Designing a minibinder against ComK

The target is the competence protein ComK from Staphylococcus.

Target sequence: MIPHNSYHLLYIQTLQHSEHKTKCCFSTYDMVLPFPIKKVLIYYFEQHNQSYLQRLKLAKRLLAINKLVPLYISDQVVLFPIKHQRAPLQTYINALTIIGLTSTTNGVIITFENNIQLHVDEPYSLIYKKWQESTLLYHLVQKTMQIY

Starting binder: MDEAVERIIEEAEKLKTDPGSDASVVRVSPTDSDDGNTVEITRSRDGRLSAADIEFIRDMVLRLYA

This is the structural model for those sequences.
């Protein structure tokens, strides 16, 4: 049984100029992997015996949304996208590790635990909304998973 | 491909050293440094990798390179 330190995962993103490479940022280190982001995401789902399609369907139903749908992976990882799936540069953010959002003139600074920061070129209202939706999804899934 | 994974883990083990070590970036290619077959691991700030982190990295690399 391999221990999982997935609650340290902060975000996953496609590297600029190299959509076949993915950066995974953790609390104390980051990794650049020579694999597309979809393959890295599949790894996380398979590690938790989850299906991307089923988790997408669940979140769409529980949140009543159809775009930029958050994905519940574990009790420590809830990822939300900030770009649609066909965009060449993807970013998935673990909502459970965000401690603050700061608006800037050209986007948002997301502050994670350990004062690690990520700047995204998206409106503050979008990021705040996705953070709220992801937090709600976390709680809704926790309630339903306690019932077999 | 076990040899390539073991090379990656051997290099990642160097990031378990005490804070203040100069070694903060590890780059390892499984066979050669062609077109991004390289895994890069960077230790953030004054952090260090735990044994659990190393086991997670091993599992991820094993599955992704399989």
């Amino acid at each position: 049984m391999i221990p999982h330190n997935s609650y340290h995962l902060l975000y996953i993103q496609t590297l600029q100029h190299s959509e076949h490479k993915t950066k995974c940022c953790f609390s104390t280190y980051d990794m650049v992997l020579p694999f597309p982001i979809k393959k890295v995401l599949i790894y996380y789902f398979e590690q938790h015996n989850q299906s991307y399609l089923q988790r997408l369907k669940l979140a769409k139903r529980l949140l009543a949304i159809n775009k930029l749908v958050p994905l519940y992976i574990s009790d420590q990882v809830v990822l939300f996208p900030i770009k649609h799936q066909r965009a060449p540069l993807q970013t998935y953010i673990n909502a459970l590790t965000i401690i603050g959002l700061t608006s800037t003139t050209n986007g948002v600074i997301i502050t994670f635990e350990n004062n690690i920061q990520l700047h995204v070129d998206e409106p503050y209202s979008l990021i705040y909304k996705k953070w709220q939706e992801s937090t709600l999804l976390y709680h809704l899934v926790q309630k339903t998973m306690q019932i077999y | 491909m076990d040899e390539a994974v073991e090379r990656i883990i051997e290099e990642a083990e160097k990031l378990k050293t005490d804070p203040g070590s100069d070694a903060s970036v590890v780059r390892v290619s499984p066979t050669d440094s062609d077109d991004g077959n390289t895994v890069e691991i960077t230790r953030s700030r004054d952090g260090r990798l735990s044994a659990a982190d190393i086991e997670f990295i091993r599992d991820m690399v094993l599955r992704l390179y399989a």

All structures and outcomes here are computed predictions, with nothing measured experimentally.

How does S44H/R45P change predicted binding? Prediction: it boosts binding, and both substitutions are carried forward. In a binder loop, S44 already lies against target T28 and shares a backbone hydrogen bond with it. Histidine keeps these contacts, adds hydrogen bonds to the target's D30 and S27 backbone, and packs against its Y29, D30 and I116. A polar ring plausibly suits this mixed surface. Position 45 makes no lasting contact, though proline may stiffen the loop, so the credit cannot be divided.

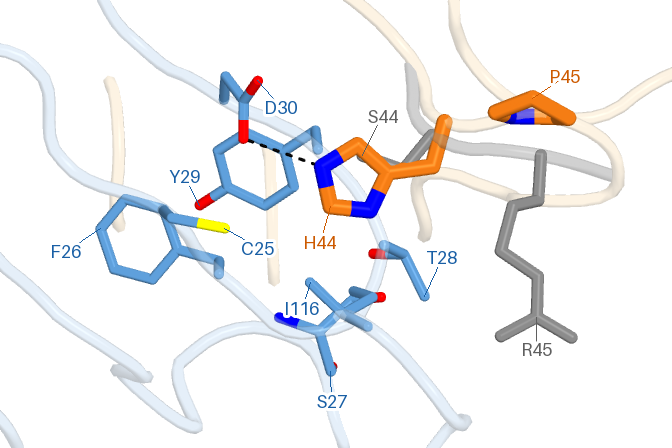
S44H/R45P near target S27, T28, Y29, D30 and I116, with old side chains gray, new ones orange and target residues blue. Dashes in these pictures mark polar contacts in a single prediction; some don't hold up in repeat predictions, and the text doesn't count them.

Compared with the running best, does D2R/L49I improve modelled binding? Prediction: no, binding is on a par, and neither substitution is kept. Position 2, in the binder's first helix, stays off the interface. At loop position 49, isoleucine rests on target Y29 as the similarly sized leucine does.

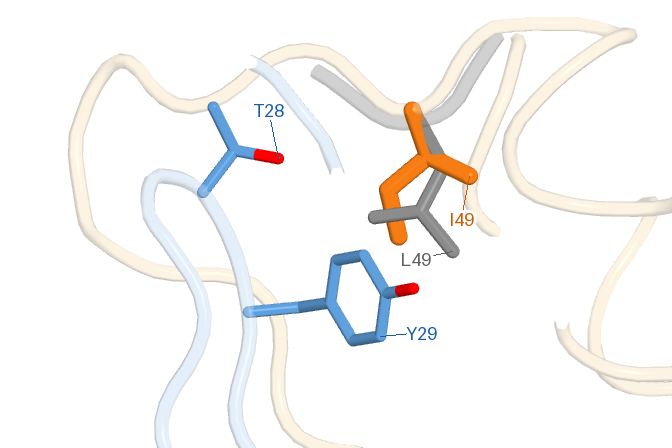
L49I beside target T28 and Y29.

Is I41P expected to give ComK a stronger partner? Prediction: no, a far weaker one. Binder I41 touches target M31 from the second strand, between residues that pair with the target's backbone. With proline, the model cannot place the binder reliably. Proline lacks an amide hydrogen and fits strands poorly, so it probably disrupts that pairing.

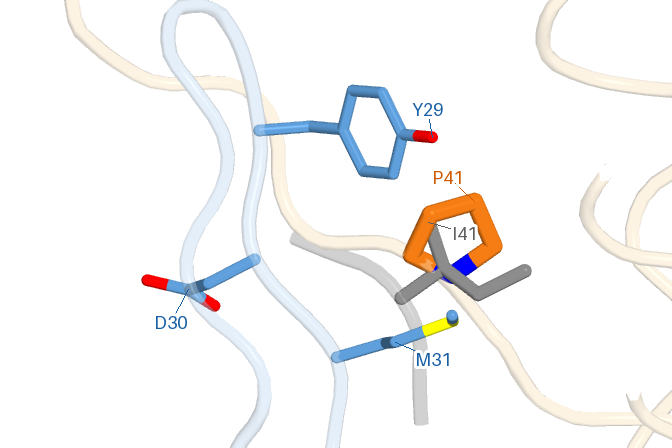
I41P with target Y29, D30 and M31.

What happens to computed affinity with I41A/R48T? Prediction: it falls sharply. Alanine only grazes target D30 and M31, where isoleucine sat against M31. In the binder's loop, R48 has a backbone hydrogen bond to target T28, which threonine merely brushes. Lost hydrophobic bulk is a likely cause, but either substitution could contribute.

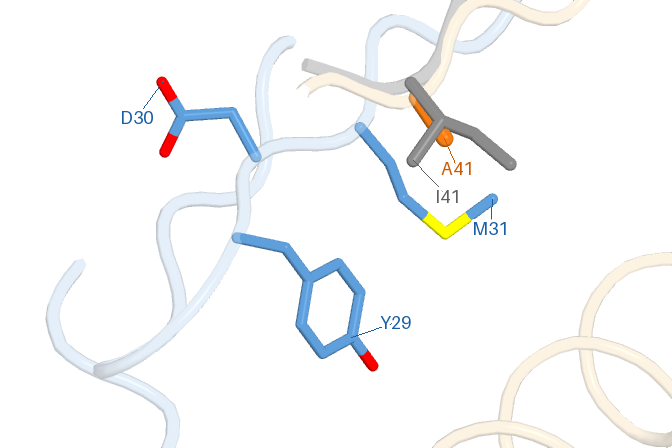
I41A near target Y29, D30 and M31.

How does predicted affinity respond to I57T/L64N? Prediction: it drops steeply, and no dependable bound arrangement emerges. Both positions lie in the binder's second helix. I57 covers target Y29 and M31, while L64 meets target L33, F35 and K39 and hydrogen-bonds to K39 through its backbone. More polar side chains probably serve this largely oily surface poorly, though their separate effects are unknown.

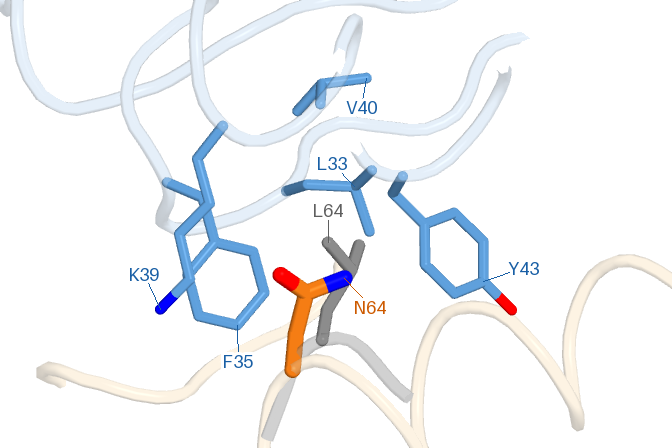
L64N among target L33, F35, K39, V40 and Y43.

What is the call on L49I alone: keep, cut or indifferent? Prediction: indifferent; binding is flat, so leucine stays. Isoleucine again preserves the contact with target Y29, suggesting that this site accepts either branching pattern.

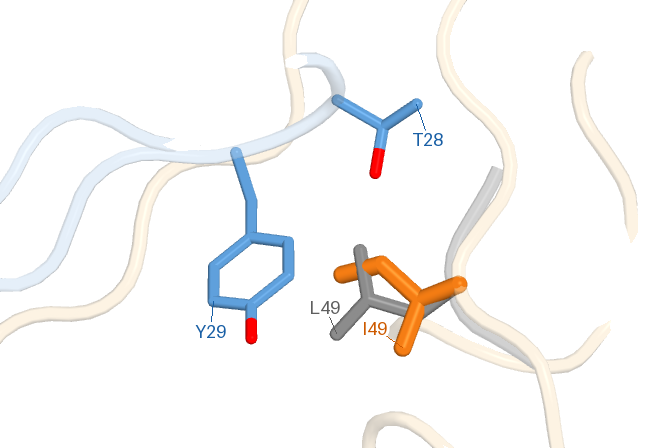
L49I next to target T28 and Y29.

What does A4F do to modelled binding? Prediction: it boosts binding and joins the running best. Neither alanine nor phenylalanine at this first-helix position holds a contact with ComK. Elsewhere, binder Y65 gains contact with target P34. The larger ring might adjust the binder's own packing, but the contacts leave the gain largely unexplained.

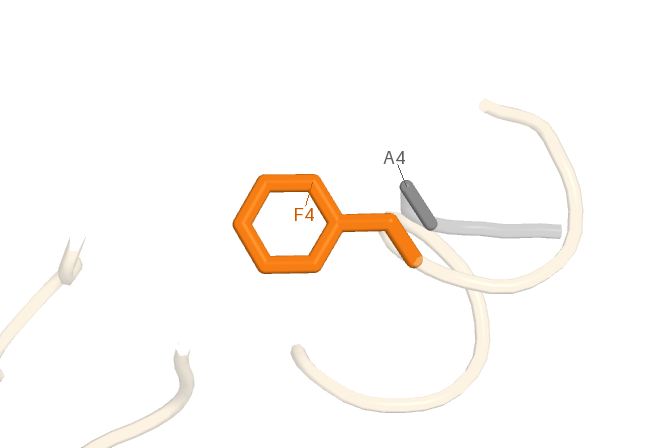
A4F, with no target residue close enough to draw.

Does F56L improve predicted binding over the running best? Prediction: no, binding is comparable, and phenylalanine stays. From the binder's second helix, F56 reaches target Y7, F26, Y43 and Y44. Leucine retains only F26, so the wider aromatic contact appears dispensable.

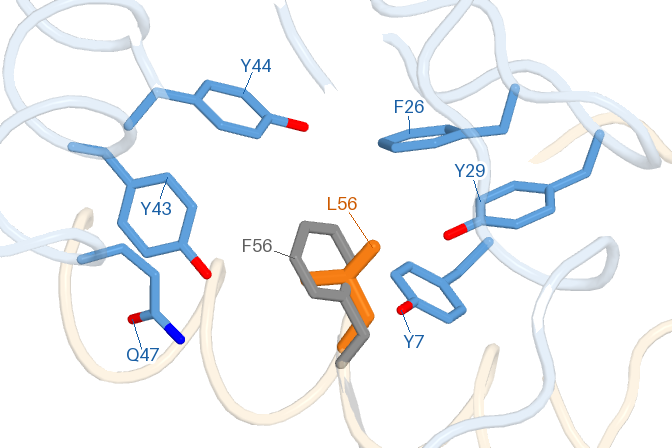
F56L amid target Y7, F26, Y29, Y43, Y44 and Q47.

Does D53Y/D59G make a stronger partner in the model? Prediction: no, a much weaker one. In the binder's second helix, D53 touches target S6 and Y29 and hydrogen-bonds to the Y7 backbone. Tyrosine instead leans on target Y7 and F26. Glycine gives up D59's hydrogen bond to target Y43 and scarcely reaches Q47. Lost polar contacts may matter, as may glycine's tendency to loosen helices, but neither substitution is isolated.

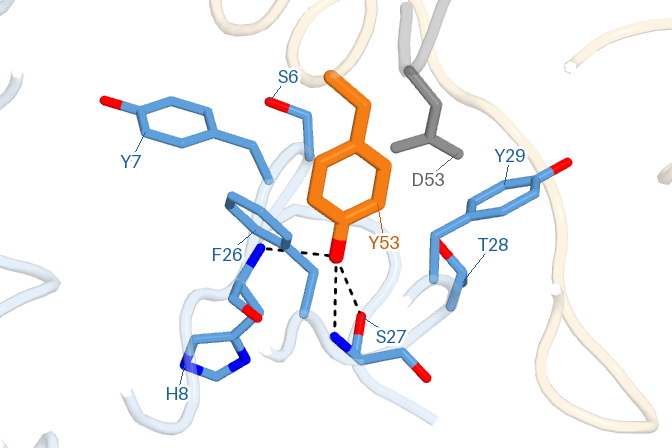
D53Y near target S6, Y7, F26 and Y29.

What happens to expected affinity when F56V is introduced? Prediction: it holds steady, and the running best is unchanged. Valine keeps target Y7 and F26 but loses Y43 and Y44. Like leucine, it suggests that a smaller hydrophobic group reaching F26 is enough.

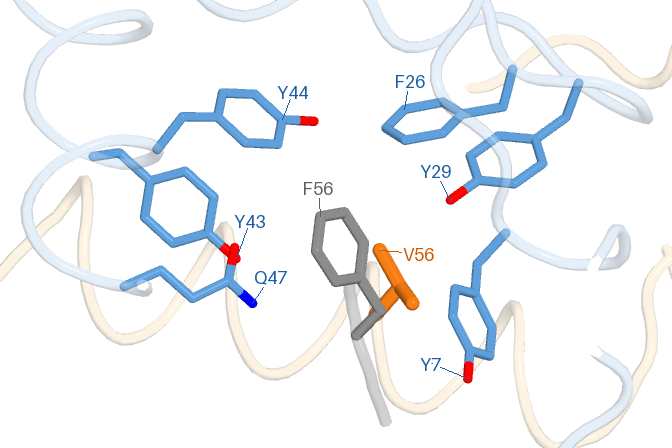
F56V facing target Y7, F26, Y43 and Y44.

What change in predicted affinity follows E40A/I57N? Prediction: a large fall, with the binder's placement left uncertain. Binder E40 pairs with target V32 through backbone atoms, which alanine also has. Asparagine puts a polar amide where I57 meets target Y29 and M31. That makes position 57 the likelier culprit, although this step cannot prove it.

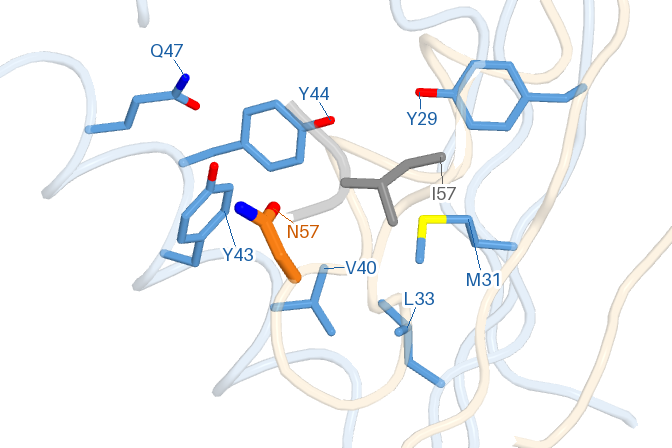
I57N laid onto the earlier design's pose, near target Y29, M31, V40 and Y43.

Judging by the model, is L49A one to keep, cut or shrug at? Prediction: cut; binding worsens. The binder's loop loses its contact from position 49 to target Y29. Since isoleucine works as well as leucine, alanine is probably just too short.

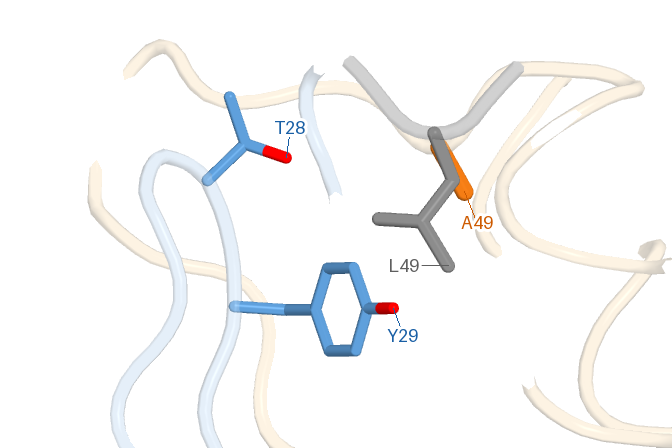
L49A by target T28 and Y29.

How does G47A/Y65F alter computed binding? Prediction: it boosts binding, and both substitutions enter the running best. In the binder's loop, alanine settles against target T28, which glycine hardly reaches. At the end of the second helix, phenylalanine keeps tyrosine's contacts with target P34 and F35. The added methyl may fill a gap, and the nonpolar patch may favor a ring without a hydroxyl; either could explain the gain.

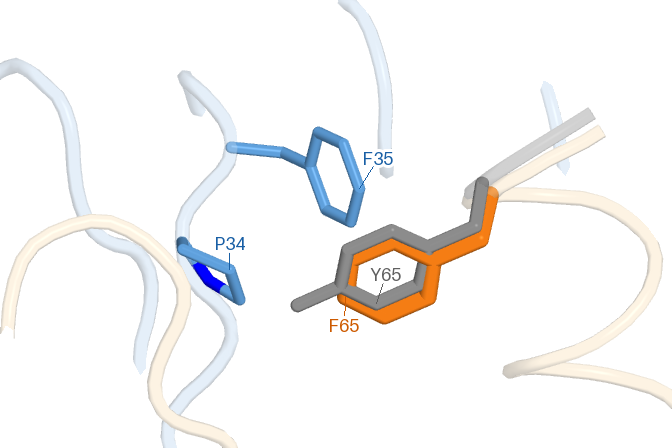
Y65F against target P34 and F35.

Does I41V/T42V improve on the running best's predicted binding? Prediction: no, binding declines. On the binder's strand, V41 still touches target M31 and adds Y29, while V42 keeps the backbone bond to target D30. Binder H44 stops packing against D30, however. A shorter side chain at 41 or the missing hydroxyl at 42 could be responsible; the contacts do not settle it.

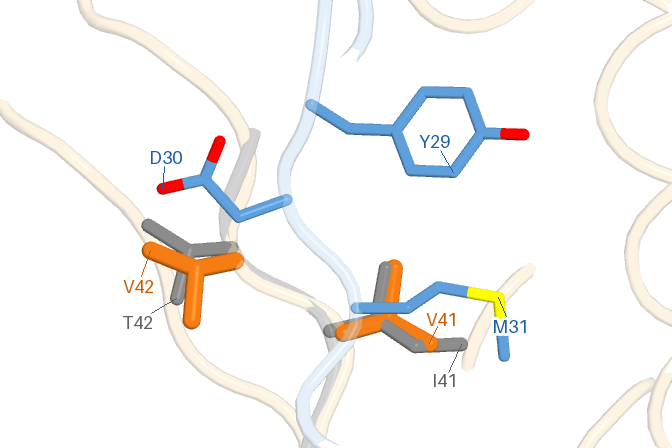
I41V/T42V alongside target Y29, D30 and M31.

Is E40I expected to give the target a stronger partner? Prediction: no, an equivalent one, so glutamate stays. Isoleucine maintains the strand's backbone bond to target V32 and also packs against it. The backbone pairing apparently matters more here than the side chain's charge.

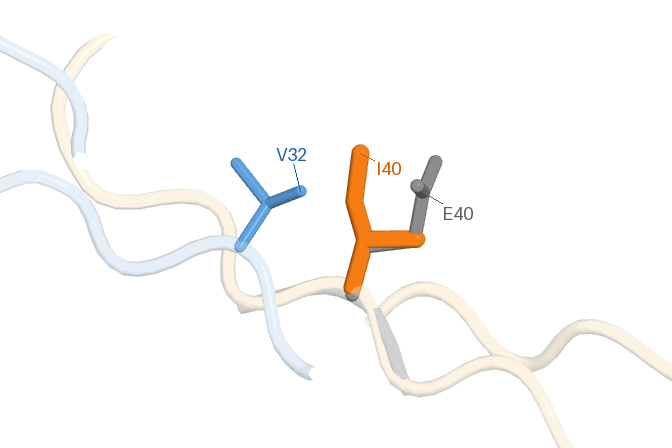
E40I beside target V32.

What happens to modelled affinity with I9V/I54V? Prediction: it holds steady, and the substitutions are set aside. These positions, in the binder's first and second helices, have no persistent target contact before or after. Trimming a methyl from each seems tolerated.

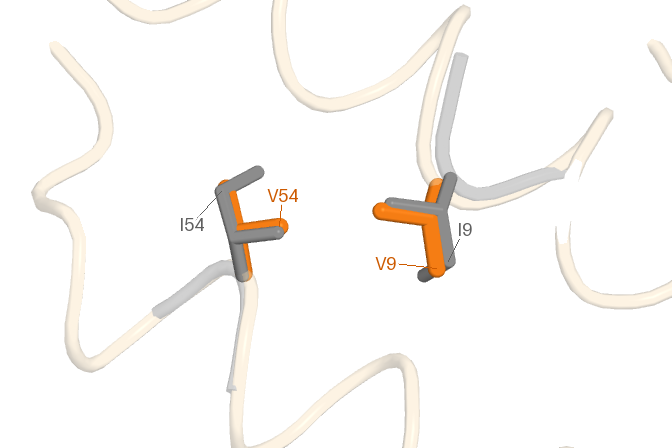
I9V/I54V, with no target residue near enough to show.

How does predicted affinity move with R43H/A47R? Prediction: it stays level, leaving the running best in place. Binder strand position 43 only skims target T28 and Y29 with either side chain. Arginine at 47 keeps target T28 and reaches N114. Meanwhile binder H44 trades its hydrogen bonds to target D30 and the S27 backbone for one to the F26 backbone, so gains and losses may cancel.

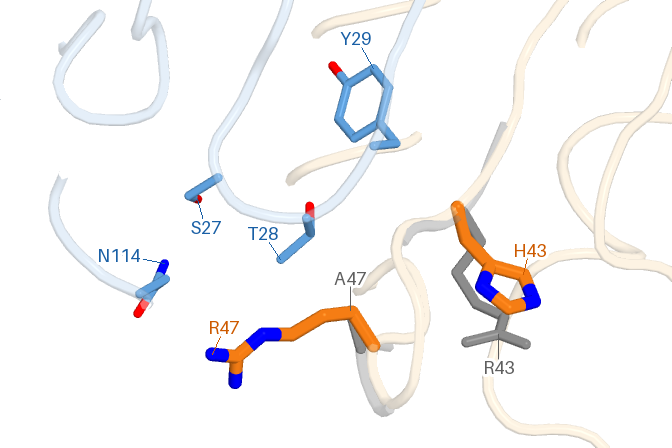
R43H/A47R near target S27, T28, Y29 and N114.

The best design overall carries A4F/S44H/R45P/G47A/Y65F. It is predicted to bind far better than the starting binder, with a confidently modelled interface.

Final binder: MDEFVERIIEEAEKLKTDPGSDASVVRVSPTDSDDGNTVEITRHPDARLSAADIEFIRDMVLRLFA

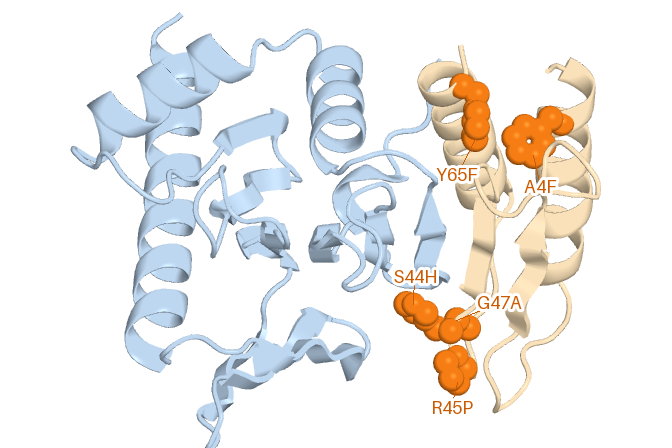
The final complex, with the target pale blue, the binder pale orange and side chains that differ from the start as orange spheres.

The predictions favor a binder that pairs its backbone with target V32, D30 and T28 through positions 40, 42 and 44. Along that stretch, they favor isoleucine at 41 against target M31, and histidine at 44, introduced together with P45, for polar contacts around target S27 and D30. Binder position 49 needs the reach of leucine or isoleucine to meet target Y29.

On the second helix, the favored designs keep hydrophobic I57 and L64 over the target's Y29, M31, L33 and F35, with D53 and D59 supplying hydrogen bonds. Position 56 accepts phenylalanine, leucine or valine against target F26. A47 and F65 help as a pair, and F4 helps without touching the target.

The predictions argue against proline at 41 and alanine at 49. On the evidence of paired substitutions, they also discourage shrinking I41, making positions 57 and 64 polar, and replacing D53 and D59 with tyrosine and glycine.